# Reading a minibinder interface on a TIGR02301 family protein

The starting design is a 78-residue minibinder that sits against a largely helical TIGR02301 family protein from Chromatiales. Every structure and outcome here is computed rather than measured, with each effect reflecting how well the interface is predicted to form.

Target sequence: MKIAHTALCLFALFVSPAGAAPLEDSQIQVVKEMGSLNGVALHCRYFEQVKRIKQILIDSLPKQRELGQVFEDETNASFLRFSKSGKPCPSPAEFAVHVAEAGEMLEQTFSVK

Starting binder: PSDEELKKIAQEIFEKAKENNESEDDVYEELYQYYRKYFRGADDDDDDEFDFDELLESQLALSQLQFYLMQLFELYNQ

This is the structural model for those sequences.
């Protein structure tokens, strides 16, 4: 009678933490890059790119608090840094390319496994 | 959350910072920590998912507040 052992194994699979794997440095770095771009987008008022960045994160990231915190922390830091720098905003077309490239890198980084 | 309301809030924060002799960078850090605590629930038992609409609006409001504060500090530090 192996029914009880089979049920225990299935139950253990259901209680496994989904998306709670330890974060790699490369995973943190690509999320930081998205936050950095988001801060510049907020300063330059590229709101379609802000929305695009958030959609990429929703589609690609596990829903872990640490990843959200990394993203928001870097967004704030990048916004303040860029706003204080006095640098001109990149062109909308150039910026859109940067967002697409960083988004592809993030998608590849989180799609392994 | 109109631009006029955000300007008034920025003015109040700036006047309090002057009264308390706070540095500009400390004001930005305090504002960001307040934002995280009360708008994003960083101290609460947060849900595991991004609230896309709430996040977008709150980030826009915070960035606009910080922009107005930067203008105030530039004028009064001259």

The binder's helix 2 lies along the target from Glu72 to Lys84. Its helix 3 covers the target's hydrophobic Leu42, Phe47, Ile58 and Phe79, while the connecting loop reaches target Lys63 and Gly68. All mutations are in the binder, and each candidate is built on the running best, initially the starting design.

Candidate 1. Could p.Gln64Ala, in helix 3, cost the binder some of its grip? Prediction: No, the grip stays about as before. Glutamine hydrogen-bonds to target Arg45, whereas alanine makes no steady contact, so that bond appears dispensable. The mutation is set aside.

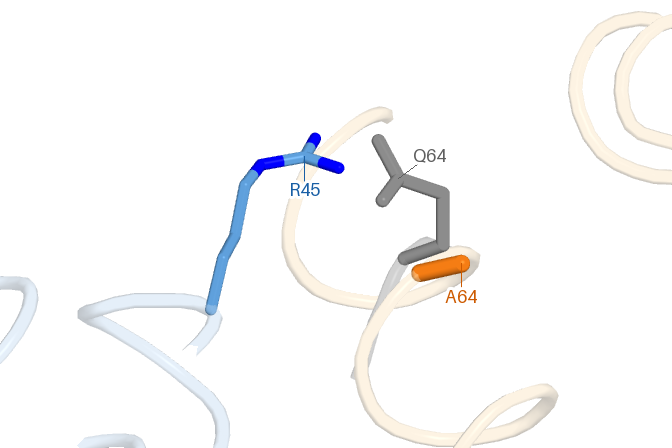
Binder p.Gln64Ala beside target Arg45, with the old side chain gray, the new one orange and target residues blue. Here and below, any dashes link polar atoms that lie close in one sampled model; the text follows the consensus of the predictions, so the two can differ.

Candidate 2. How is binding expected to fare with p.Phe50Trp, in the loop? Prediction: Likely comparable to the running best. Phenylalanine rests on target Gly68. The larger tryptophan also reaches target Leu57, Leu61 and Lys63 through Arg65, hydrogen-bonding to the target's Gln64 backbone. The contacts do not explain why this brings no gain, and phenylalanine stays.

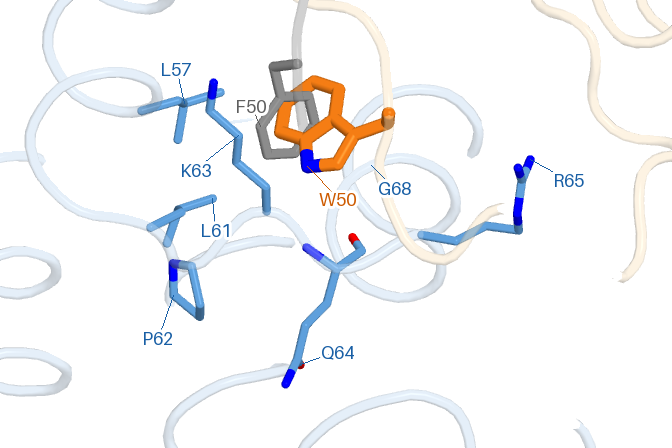
Binder p.Phe50Trp near target Leu57, Leu61, Arg65 and Gly68, with the old binder overlaid on the new pose.

Candidate 3. Could p.Leu60Trp/p.Ser63Asp, both in helix 3, give a tighter hold? Prediction: No, a far looser hold. Leu60 lies against target Phe47, and Ser63 against target Leu42 and Phe79, but the mutant cannot be placed reliably. Crowding by tryptophan or burial of aspartate's charge could be responsible. Both are dropped.

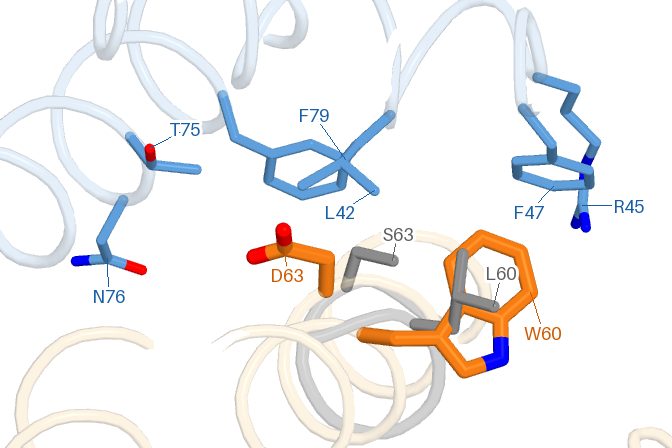
Binder p.Leu60Trp/p.Ser63Asp near target Leu42, Arg45, Phe47 and Phe79.

Candidate 4. Could p.Phe52Lys/p.Leu62Lys, in helix 3, cost the binder some grip? Prediction: Yes, the grip loosens greatly. Phe52 nestles against target Lys54 and Ile58, while Leu62 only grazes target Asn76. With two lysines, no dependable arrangement emerges. Lost hydrophobic packing or repulsion from target Lys54 may contribute, though neither mutation is tested alone. Neither is kept.

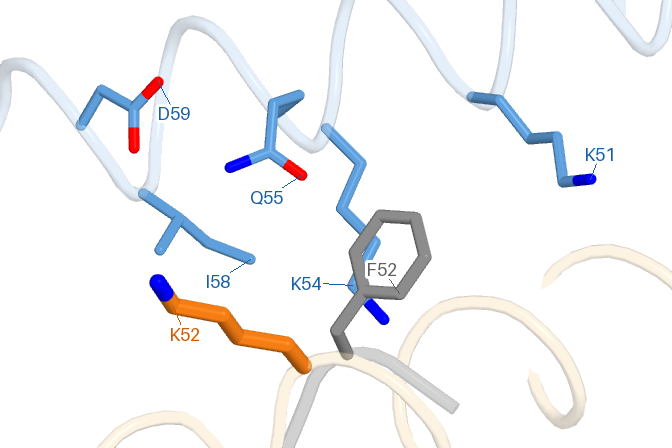
Binder p.Phe52Lys near target Lys51, Lys54 and Ile58.

Candidate 5. What binding outcome is expected from p.Tyr32Asn, in helix 2? Prediction: Likely much impaired. Tyrosine covers target Asp73 and Asn76, hydrogen-bonding to Asp73 and the Glu72 backbone. Asparagine leaves the binder's placement uncertain, perhaps because it is too short and polar to cover this surface. Tyrosine stays.

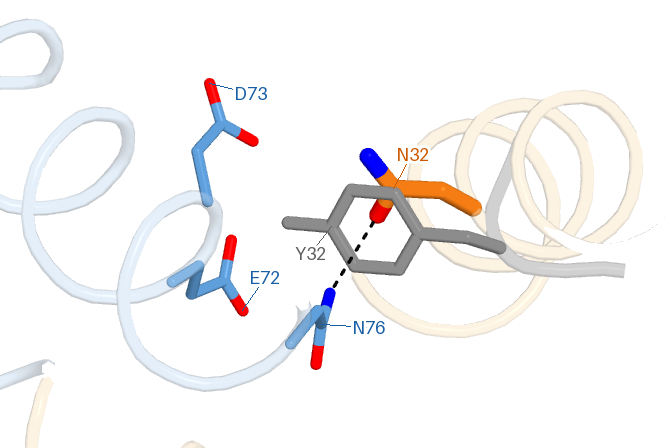
Binder p.Tyr32Asn near target Glu72, Asp73 and Asn76.

Candidate 6. Could p.Asp25Pro, in helix 2, tighten the hold? Prediction: No, the hold stays similar. Proline gives up aspartate's salt bridge to target Lys84, and binder Tyr28 loses contact with that lysine. Binder Glu24 takes over the bridge, which may compensate. The running best is unchanged.

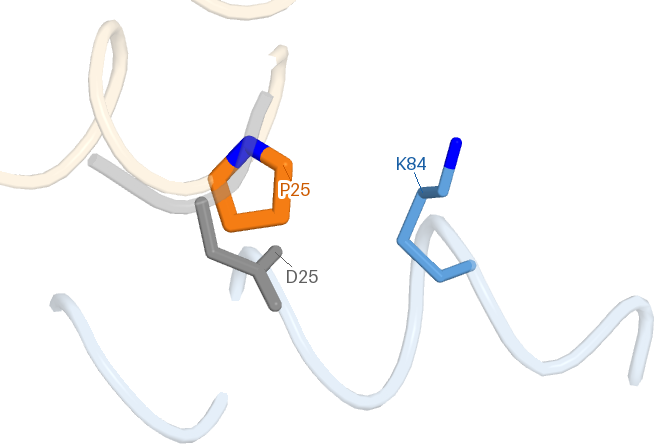
Binder p.Asp25Pro beside target Lys84.

Candidate 7. Could p.Tyr35Gly, in helix 2, weaken the grip? Prediction: Yes, by a large margin. Tyrosine's hydrogen bond to target Glu72 disappears, and although binder Arg36 gains a salt bridge there, binder Tyr32, Arg40 and Met70 lose some packing. Glycine's flexibility may also unsettle the helix. It is not retained.

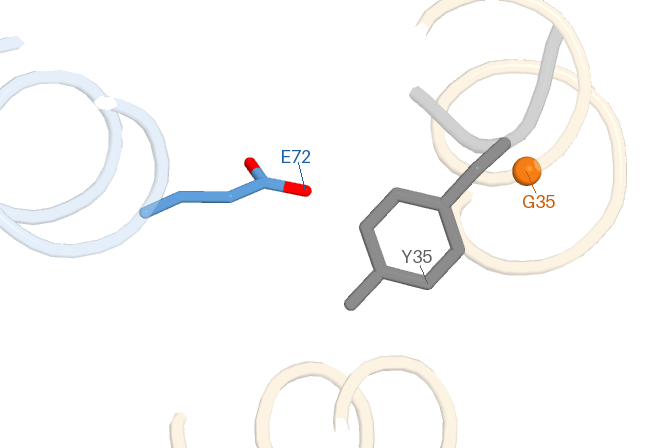
Binder p.Tyr35Gly beside target Glu72.

Candidate 8. How is p.Leu62Asn, in helix 3, expected to compare with the running best? Prediction: Binding is likely impaired. Asparagine hydrogen-bonds to target Asn76, which leucine only brushes. The contacts alone do not explain the decline, but leucine's hydrophobicity and stronger helix preference may outweigh that bond. Leucine stays.

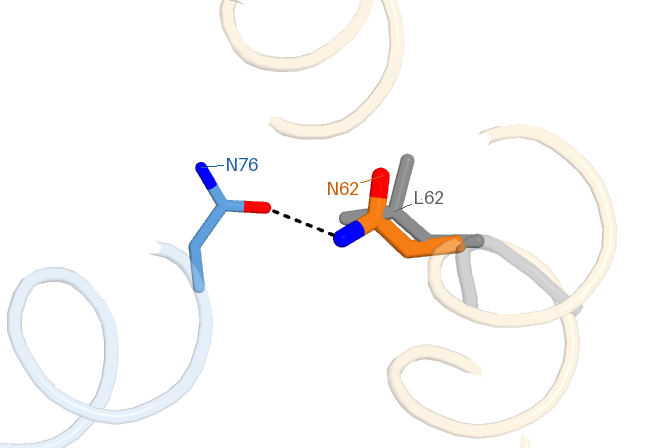
Binder p.Leu62Asn beside target Asn76.

Candidate 9. Could p.Gln64Ala/p.Gln66Ser, in helix 3, give a tighter hold? Prediction: Yes, a tighter hold. The glutamines' hydrogen bonds to target Arg45 and Asn76 go, while Ser66 stays against target Phe79. Binder Glu29 replaces Asp25 in the salt bridge to target Lys84, and binder Tyr28 moves from target Leu80 to Ser83. Smaller side chains may let the helices settle better. Since Ala64 alone changes little, the gain probably comes from Ser66 or the combination. This becomes the running best.

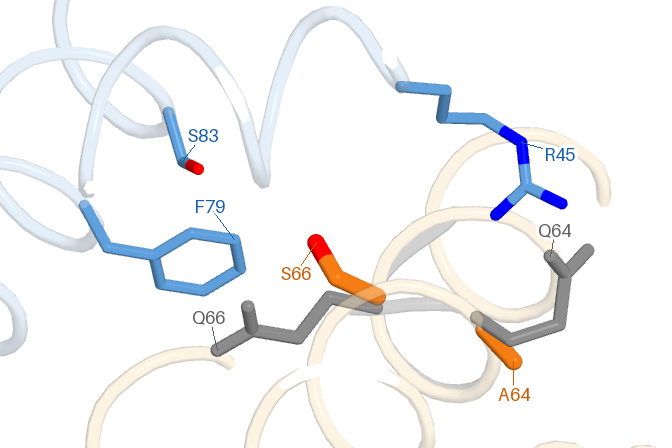
Binder p.Gln64Ala/p.Gln66Ser near target Arg45, Phe79 and Ser83, with the old binder overlaid on the new pose.

Candidate 10. Could p.Tyr28Phe/p.Asp53Thr, in helices 2 and 3 respectively, cost some grip? Prediction: Yes, the grip loosens sharply. Phe28 keeps tyrosine's contact with target Ser83 but not Lys84. Uncharged Thr53 loses aspartate's salt bridge to target Lys54. Either loss could matter, and both mutations are discarded.

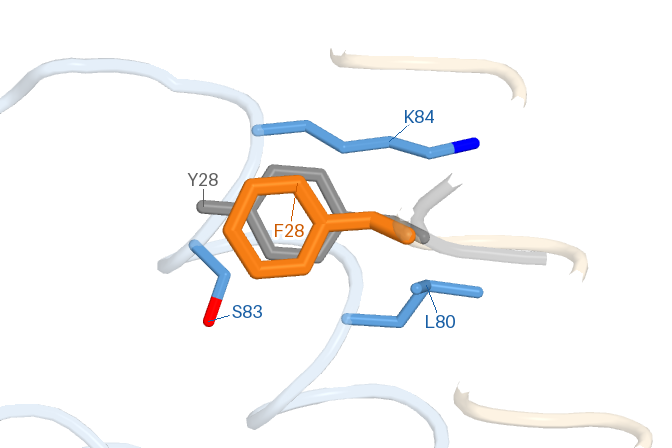
Binder p.Tyr28Phe near target Leu80, Ser83 and Lys84.

Candidate 11. What is the expected outcome of p.Phe50Val/p.Phe52Leu, in the loop and helix 3? Prediction: Binding is likely much impaired. Val50 retains target Gly68 but loses Glu72, while Leu52 retains target Leu57 and Ile58 but loses Gly68 and Phe71. Together, the smaller side chains seem to underfill the surface. Both phenylalanines stay.

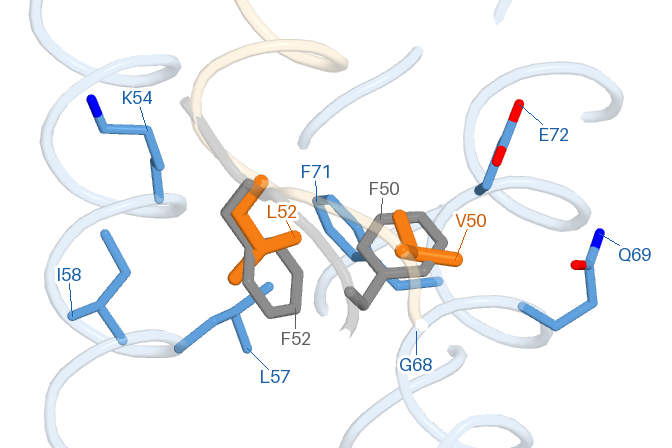
Binder p.Phe50Val/p.Phe52Leu near target Leu57, Ile58, Gly68, Phe71 and Glu72.

Candidate 12. Could p.Tyr32Gln/p.Glu49Asp, in helix 2 and the loop, tighten the hold? Prediction: No, the hold is far looser. In the running best, Tyr32 hydrogen-bonds to target Asn76 and touches Leu80, while Glu49 forms a salt bridge with target Lys63. The mutant has no reliable fit. Glutamine's polarity or aspartate's shorter reach could be the cause, and neither is kept.

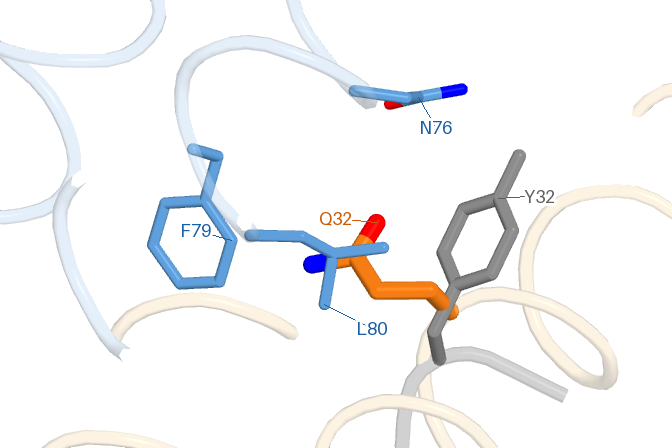
Binder p.Tyr32Gln near target Asn76, Phe79 and Leu80.

Candidate 13. Could p.Glu29Asn/p.Gln59Ile, in helices 2 and 3, loosen the grip? Prediction: Yes, greatly. Asn29 loses glutamate's salt bridge to target Lys84. Ile59 cannot make glutamine's hydrogen bond to target Asn38 and moves from target Leu42 to Glu72 and Thr75 as the binder shifts. These polar links may help set its position, although their effects cannot be separated. Both mutations are dropped.

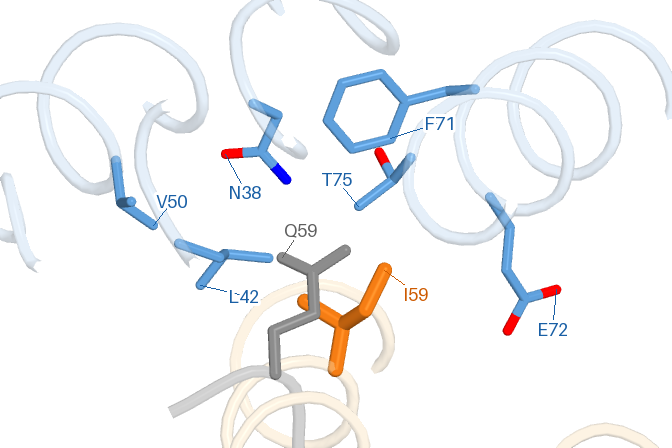
Binder p.Gln59Ile near target Asn38, Leu42, Glu72 and Thr75.

Candidate 14. What binding outcome is expected from p.Arg40Asn, in helix 2? Prediction: Likely much impaired. Arginine forms a salt bridge with target Glu72, which the short, neutral asparagine scarcely reaches. Contacts with target Lys63 and Lys84 also diminish, suggesting that this bridge steadies the wider interface. Arginine stays.

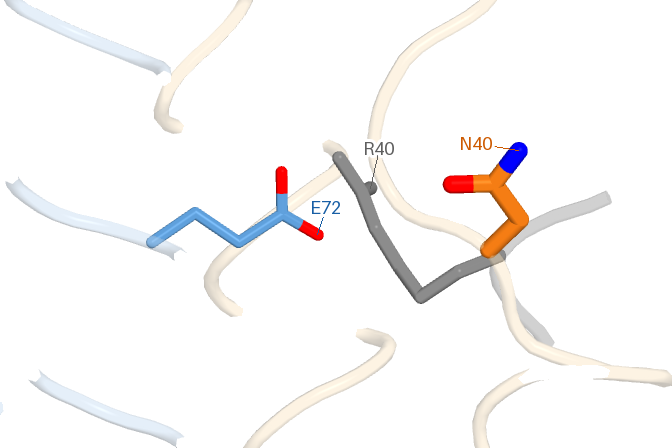
Binder p.Arg40Asn beside target Glu72.

Candidate 15. Could p.Tyr32Met, in helix 2, give a tighter hold? Prediction: Yes, a tighter hold. Methionine gives up tyrosine's hydrogen bond to target Asn76 and contact with Leu80, lying instead against Asn76 and Phe79. Binder Glu29 now touches target Leu80, and binder Ser63 hydrogen-bonds to target Arg45. Alongside the asparagine and glutamine candidates, this suggests that nonpolar bulk matters more here than hydrogen bonding. This becomes the running best.

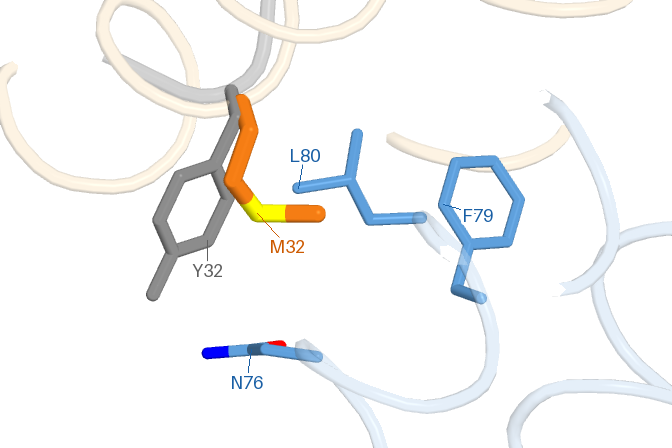
Binder p.Tyr32Met near target Asn76, Phe79 and Leu80.

Candidate 16. Could p.Asp25Asn/p.Leu60Lys, in helices 2 and 3, cost some grip? Prediction: No, the grip stays about the same. Asn25 rests against target Lys84 as aspartate does. Lys60 keeps little of leucine's contact with target Phe47, but binder Leu56 gains target Val50, perhaps offsetting this. Neither mutation is carried forward.

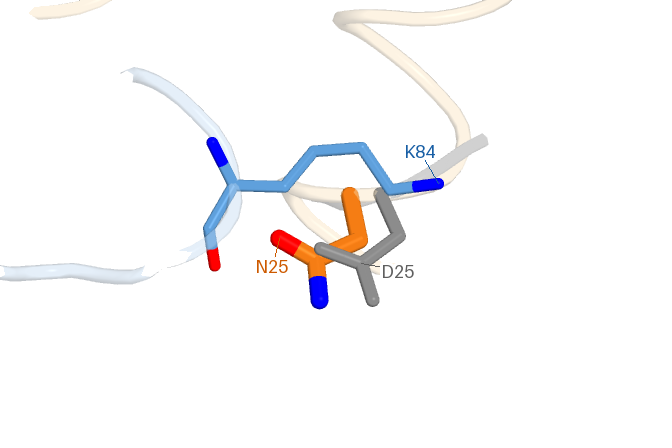
Binder p.Asp25Asn beside target Lys84.

The best design overall is candidate 15, carrying p.Tyr32Met/p.Gln64Ala/p.Gln66Ser. It is predicted to bind far better than the starting design, with a confidently modelled interface.

Final binder: PSDEELKKIAQEIFEKAKENNESEDDVYEELMQYYRKYFRGADDDDDDEFDFDELLESQLALSALSFYLMQLFELYNQ

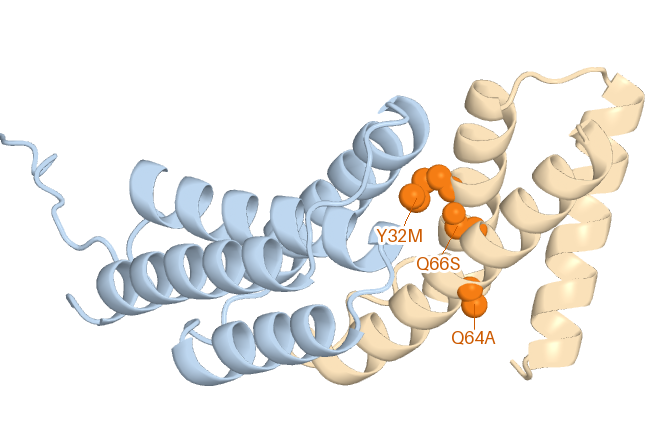
The final complex, with the target pale blue, the binder pale orange and side chains that differ from the start as orange spheres.

For this target, the predictions favor hydrophobic coverage supported by complementary charges. On the binder, that means aromatic side chains at 50 and 52, covering target Leu57, Ile58, Gly68 and Phe71, and Met32, Leu62 and a small Ser66 around target Phe79, with alanine at 64. Binder Arg40 against target Glu72 has the clearest support among the charges. Evidence from paired mutations also favors keeping binder Glu29, Glu49 and Asp53 opposite target Lys84, Lys63 and Lys54, along with Tyr28, Gln59 and Ser63. Binder position 25 appears tolerant.

The predictions disfavor asparagine at binder positions 32, 40 or 62, glycine at 35, shrinking both phenylalanines, lysines at both 52 and 62, and Trp60 combined with Asp63. Extra contacts or hydrogen bonds do not by themselves bring tighter predicted binding.